User: The target is the ribosome assembly RNA-binding protein YhbY from Catenibacterium, possibly just one domain: MLNSKQKKFLRSEAHNLKPIFQVGKDGVGEKQINSINDALKAKELIKVKLLDTCPETVNEVALEISMGTKADVVHIIGHTIVFYKSSEKGIYKI

The starting nanobody, numbered sequentially, is: QVQLQESGGGLVQAGGSLRLSCAASGNISSILFMGWYRQAPGKEREFVAGIFRSGNTYYADSVKGRFTISRDNAKNTVYLQMNSLKPEDTAVYYCAVILPGVTTPSEEYAYWGQGTQVTVSS

Folding the sequences together gives this model.
């Protein structure tokens, strides 16, 4: 679990990242969770955006993806969620 | 305030089945997540299975294909059907509930039941 210092560092690192996943009308699904997990293994730090059509709240999506991928929620900004999961690559030093 | 009551634990031989129940009561306006965690002696508590308000379900890799989570909204109750039980499944099983909030939700903000013992003999 990330502490406040780690979240602040990762939030700063995520500032210029663009969302690489979108959650729309169908909400979060298993196939999308698997794709997010693969991206986390490759990149460790990603953004996910909820479209207006998403039937789930941002907090629900954040927790659901967090549990499905075992990633930490770094930050929520409106309809965008920042996730972090460490990998063997050690891209971010926390 | 939310109160959780687990039931259905017990002693079973390897390969057997058990069905756990968790009934939620109290000041419940909305529930984001209901799920099961377990803790074996000398180990950290680990996630087992969960079901979200959306109906989506999630399982730990160690139980996938053997355990099934379901819920009965009329009874505010979640169930864990545990099939093909192994001695490694021996633990205290805890029901957990997470409510929506204004902060980032996490497992550390869950309400927990007292736990029910599951013992799987070889």
């Amino acid at each position: 679990m990330l502490n406040s210092k780690q979240k602040k560092f990762l939030r700063s690192e995520a500032h210029n990242l663009k969302p690489i996943f979108q959650v729309g009308k169908d909400g979060v699904g298993e196939k999308q969770i698997n794709s997010i997990n693969d991206a986390l293994k490759a990149k460790e730090l990603i953004k996910v955006k909820l479209l207006d059509t998403c039937p789930e709240t941002v907090n629900e999506v954040a927790l659901e993806i967090s549990m499905g991928t075992k990633a930490d929620v770094v930050h929520i900004i409106g309809h965008t969620i920042v996730f972090y999961k460490s990998s063997e690559k050690g891209i971010y030093k926390i | 305030q939310v109160q959780l009551q687990e039931s259905g634990g017990g002693l079973v031989q390897a390969g057997g089945s058990l069905r756990l129940s968790c009934a939620a009561s109290g000041n419940i306006s909305s529930i984001l997540f209901m799920g099961w965690y377990r803790q074996a002696p000398g180990k950290e508590r680990e996630f087992v299975a969960g079901i979200f308000r959306s109906g989506n379900t999630y399982y730990a890799d160690s139980v996938k294909g053997r355990f099934t989570i379901s819920r009965d909204n009329a009874k505010n109750t979640v169930y864990l059907q545990m099939n093909s039980l192994k001695p490694e499944d021996t633990a205290v099983y805890y029901c957990a509930v997470i409510l929506p909030g204004v902060t980032t939700p996490s497992e550390e903000y869950a309400y927990w039941g007292q736990g029910t013992q599951v013992t799987v003999s070889s």

How does it sit?

Expert: Mostly against a target helix bearing Glu60, Leu63, Glu64 and Met67. The binder's Leu32, Phe33, Phe52, Ile98 and Pro105 cover Leu63 and Met67. Its Arg53 forms a salt bridge with Glu60, while its Asn56 and Tyr58 hydrogen-bond to Glu64. Framework Lys64 pairs with target Glu30. All structures and outcomes here are computed predictions about the interface, not measurements.

User: What does the first round, S54N+Y58S, do?

Expert: In CDR2, Ser54 meets target Glu56 and Glu60, and Tyr58 meets target Ile33 and Glu64. Predicted binding is essentially unchanged. Asn54 hydrogen-bonds to target Glu56 and Glu64, perhaps compensating for Ser58's lack of steady contact. The starting sequence remains the working design.

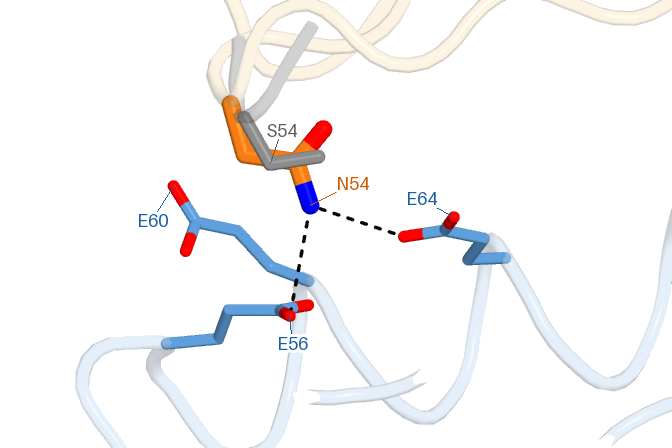
S54N, with the old side chain gray, the new one orange, and target Glu56, Glu60 and Glu64 blue. Only one of the repeated predictions is pictured each time, with dashes for its possible hydrogen bonds; the text follows the consensus of the predictions, so the two can differ.

User: And R53K+I98D+T103M?

Expert: Arg53 pairs with target Glu60; in CDR3, Ile98 rests on target Leu63 and Thr103 grazes target Asn59. Predicted affinity falls sharply, so all are dropped. No reliable pose emerges. Aspartate beside a leucine on an acidic helix is a plausible cause, though no substitution is isolated.

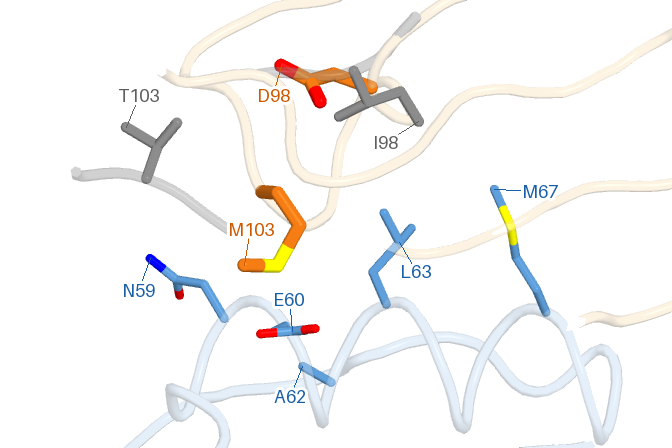
T103M and I98D, overlaid on the earlier pose near target Asn59, Glu60 and Leu63.

User: What about A110L?

Expert: CDR3's Ala110 has no steady target contact. Predicted affinity holds level. Leucine makes none either, probably lying too far away, and is not kept.

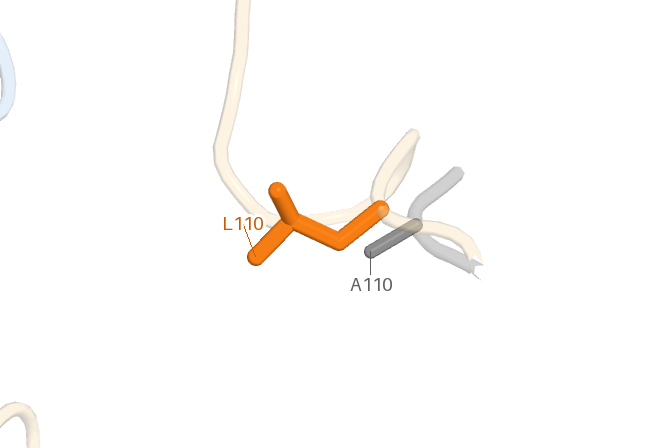
A110L, with no target residue close enough to draw.

User: L32I+F52I?

Expert: CDR1's Leu32 touches target Glu60 and Leu63; CDR2's Phe52 spans target Leu63, Glu64 and Met67. The modelled interface is about as good, and the working design stands. Ile32 adds target Asn59, while Ile52 retains only Glu64. The binder's Phe47 and Tyr58 now cover Met67, possibly making up the difference.

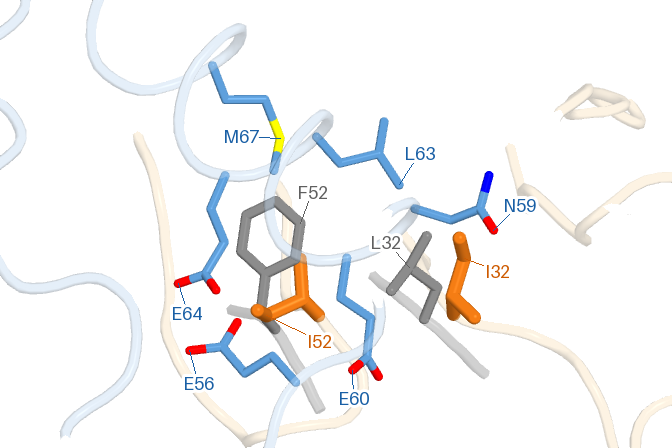
F52I and L32I, near target Glu60, Leu63, Glu64 and Met67.

User: How does F33L fare?

Expert: CDR1's Phe33 lies against target Met67. Predicted binding hardly moves, so phenylalanine stays. Leucine makes the same contact, suggesting a hydrophobic side chain suffices.

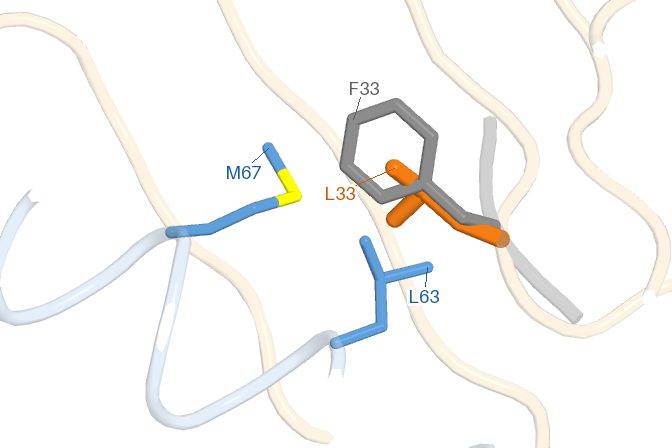
F33L, beside target Leu63 and Met67.

User: F52R+S54G?

Expert: Phe52 covers target Leu63, Glu64 and Met67, and Ser54 meets target Glu56 and Glu60. This variant is predicted to bind more weakly and is discarded. Its placement is uncertain. Arginine may suit the hydrophobic patch poorly, or glycine may loosen the loop.

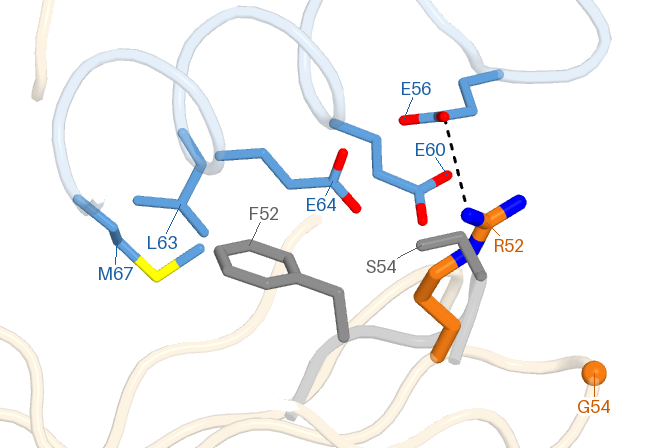
F52R and S54G, near target Glu56, Glu60, Leu63 and Met67.

User: What happens with E107S?

Expert: CDR3's Glu107 only brushes target Met67. Predicted affinity is much the same. Serine has no steady contact, so the position seems peripheral, and nothing is carried forward.

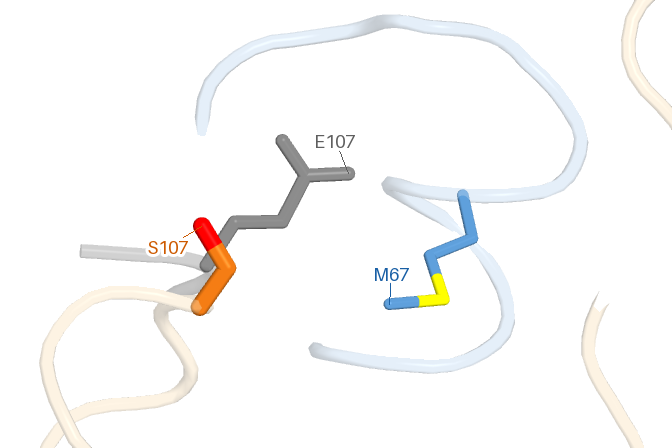
E107S, near target Met67.

User: T104S+P105G?

Expert: In CDR3, Thr104 has no steady partner, while Pro105 leans on target Asn59 and Leu63. Predicted binding stays comparable, and neither is adopted. The pose shifts, Ser104 stays free and Gly105 merely skims Asn59, so proline's packing appears dispensable here.

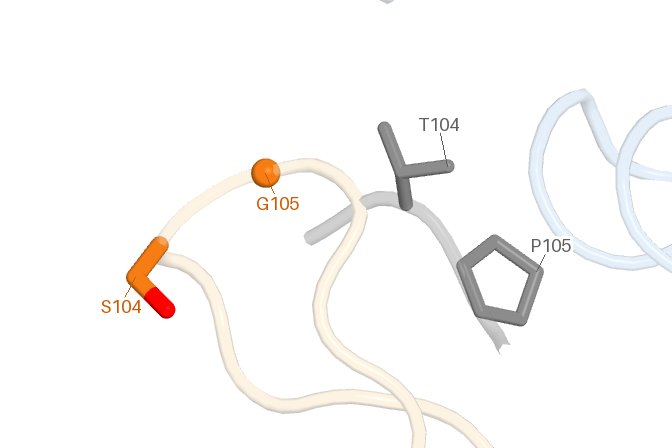
P105G and T104S, with the old binder overlaid on the new pose and no target residue in range.

User: And S106E?

Expert: CDR3's Ser106 scarcely reaches target Leu63. The modelled interface neither improves nor deteriorates, so serine stays. Glu106 packs on target Val73, His75 and Ile76, hydrogen-bonding to His75 and the Ile76 backbone. Losing the Glu30 salt bridge and binder Pro105's contact with Leu63 may offset that.

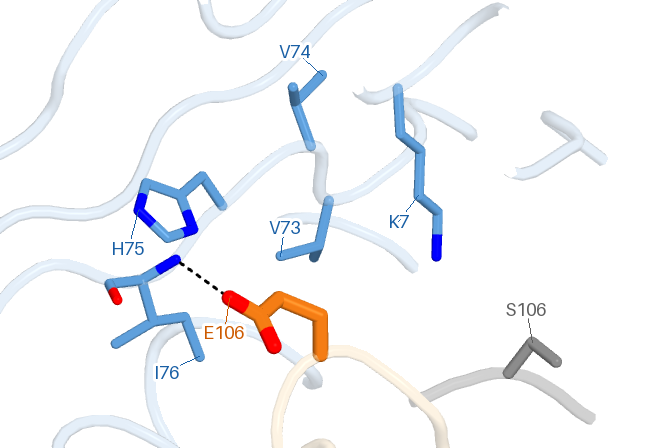
S106E, with the old binder overlaid on the new pose, near target Val73, His75 and Ile76.

User: L32Y+S106A?

Expert: Leu32 contacts target Glu60 and Leu63, which Ser106 just grazes. Predicted binding is stronger, and this becomes the working design. In a shifted pose, Tyr32 lies against target Glu56 and Glu60, hydrogen-bonding to the latter's backbone, and Ala106 rests on Leu63. Binder Gly101 also bonds to Glu60, and binder Asp61 pairs with target Lys70. The whole rearrangement may be responsible.

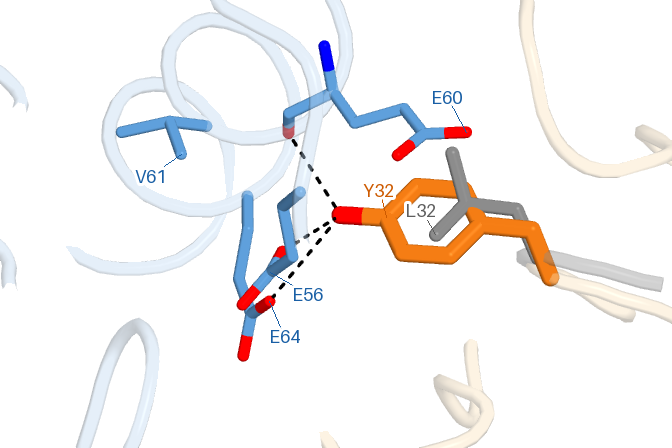
L32Y, with the old binder overlaid on the new pose, near target Glu56 and Glu60.

User: What about N56G+Y59V?

Expert: CDR2's Asn56 hydrogen-bonds to target Glu64 and the Val28 backbone, while Tyr59 brushes target Lys70. The pair is predicted to destabilize the complex and is set aside. Gly56 hardly reaches Glu64, and Val59 has no steady contact. Losing asparagine's hydrogen bonds is the likelier cause.

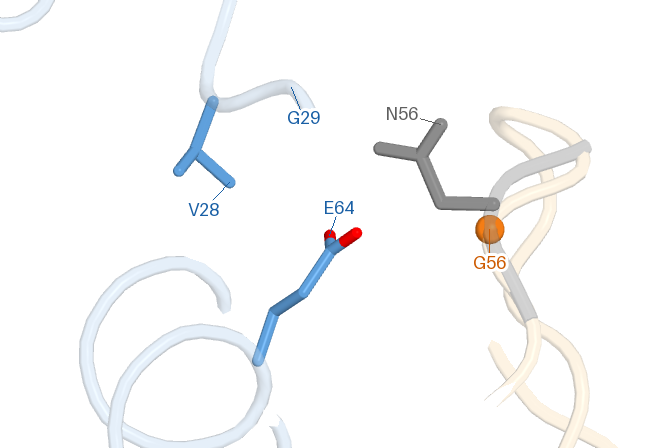
N56G, near target Val28, Gly29 and Glu64.

User: L99H?

Expert: CDR3's Leu99 lightly touches target Glu60. Predicted affinity shows no real change, so leucine remains. Histidine finds no steady partner. Binder Tyr32 and Gly101 lose their hydrogen bonds to Glu60, suggesting those are not essential.

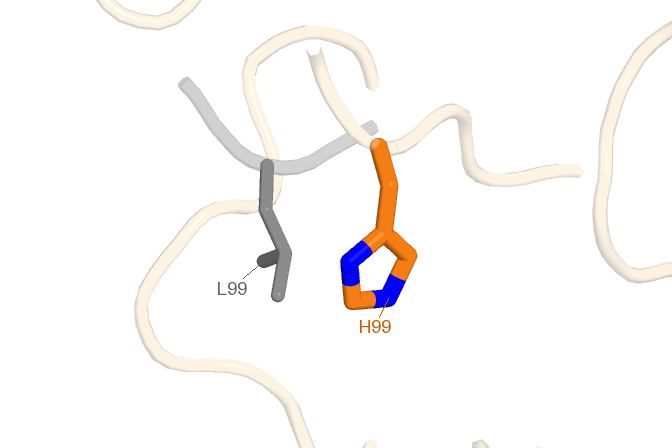
L99H, with no target residue near enough to show.

User: Y58N?

Expert: Tyr58 now hydrogen-bonds to target Glu64 and packs on Glu64, Met67 and Gly68. The modelled interface deteriorates, and tyrosine stays. Asparagine only skims Met67 and Gly68, probably being too short. Serine was tolerated earlier, but alongside Asn54 and in a different pose.

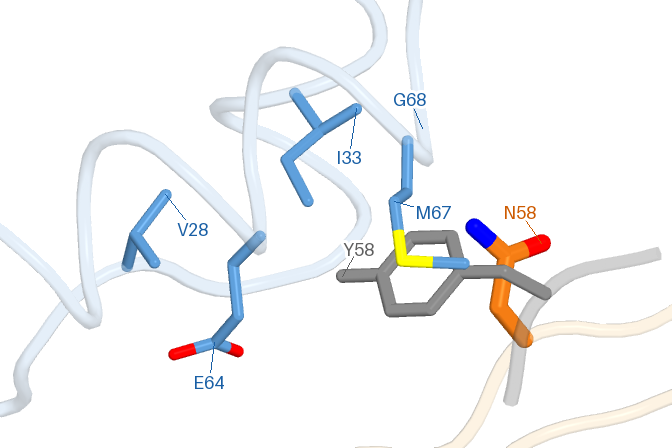
Y58N, near target Glu64, Met67 and Gly68.

User: Y58Q?

Expert: This replaces the same tyrosine, lying over target Glu64, Met67 and Gly68. The variant is predicted to bind far more tightly and becomes the working design. Gln58 hydrogen-bonds to the backbones of target Glu64 and Gly68, its extra methylene apparently supplying the reach asparagine lacks. As the pose shifts, binder Ser54 bonds to Glu64 and the Glu30 salt bridge returns, while the Lys70 bridge goes.

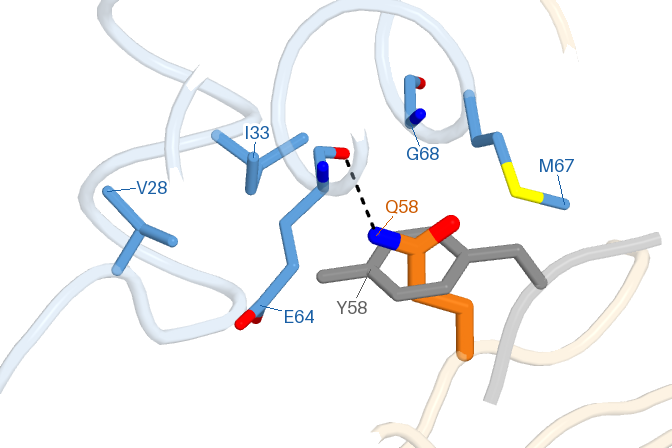
Y58Q, near target Glu64, Met67 and Gly68.

User: Y32T+T103V+A106R?

Expert: At this point Tyr32 touches target Asn59, Glu60 and Leu63; Thr103 touches target Asn59 and Ile76; and Ala106 touches target Met67. Predicted affinity rises, and all are carried forward. Thr32 retains Leu63, and Arg106 reaches target Met1. Val103 adds target Ala62 and a backbone hydrogen bond to target Ser66, while binder Pro105 settles on Leu63, Ser66 and Met67. Snugger hydrophobic packing by CDR3 may explain the gain, though no single substitution can be credited.

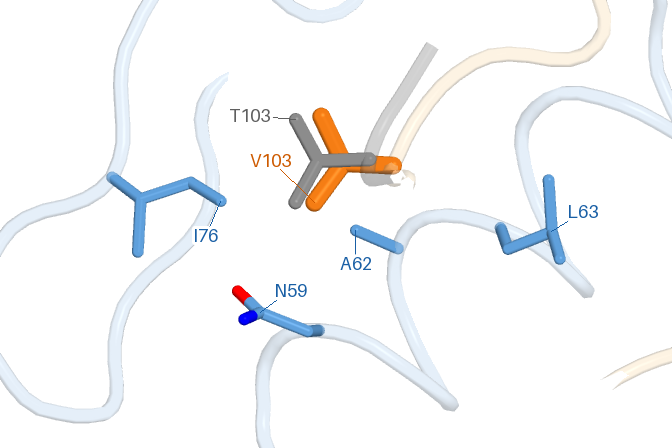
T103V, among target Asn59, Ala62, Leu63 and Ile76.

User: And F52Y+S54L+V103L?

Expert: Phe52 covers target Leu63, Glu64 and Met67; Ser54 meets target Glu56 and Glu64; and Val103 meets target Asn59, Ala62, Ser66 and Ile76. Predicted binding is much weaker, so the working design stands. Tyr52 keeps the ring's contacts, but Leu54 touches only target Pro55, and Leu103 loses Ala62 and Ser66. Binder Gln58 also loses its bond to Gly68. The bulkier side chains may together disrupt these hydrogen bonds.

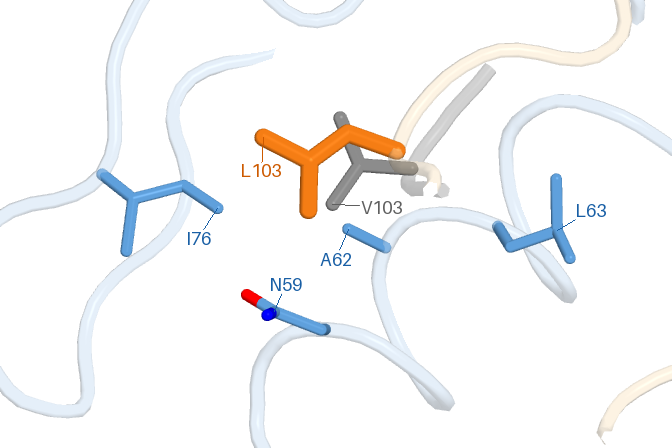
V103L, among target Asn59, Ala62, Leu63 and Ile76.

User: Which design is best overall?

Expert: The one from round 15, carrying L32T+Y58Q+T103V+S106R relative to the start. It has a confident modelled interface and far stronger predicted binding: QVQLQESGGGLVQAGGSLRLSCAASGNISSITFMGWYRQAPGKEREFVAGIFRSGNTQYADSVKGRFTISRDNAKNTVYLQMNSLKPEDTAVYYCAVILPGVVTPREEYAYWGQGTQVTVSS

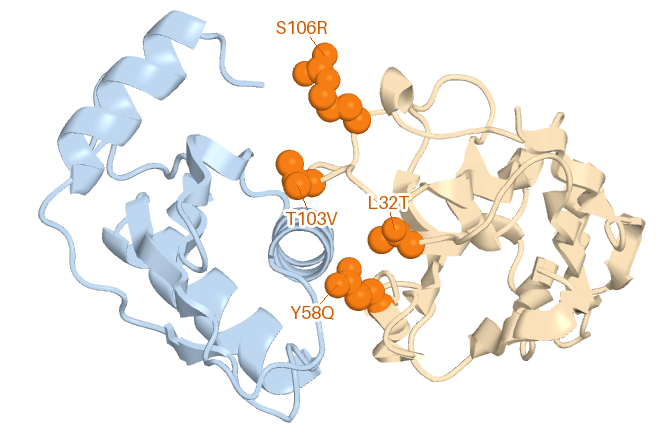
The final complex, with the target pale blue, the binder pale orange and the changed side chains as orange spheres.

User: So what does this target want from a binder?

Expert: The predictions favor hydrophobic cover for target Leu63 and Met67, from binder positions 33, 47, 52, 98 and 105, with some freedom in shape. Around that patch they favor polar partners: Arg53 for target Glu60, Ser54 and Asn56 for target Glu64, and Lys64 for target Glu30. The clearest single gain is Gln58, an amide long enough to reach the target backbone at Glu64 and Gly68. Compact Val103 fits by target Ala62 and Ile76. Positions 32 and 106 accept varied side chains, and the substitutions at 99, 107 and 110 make little difference.

The predictions argue against shortening position 58 to asparagine. More tentatively, since these came in combinations, they disfavor charge at 52 or 98, glycine at 54 or 56, and leucine at 54 or 103.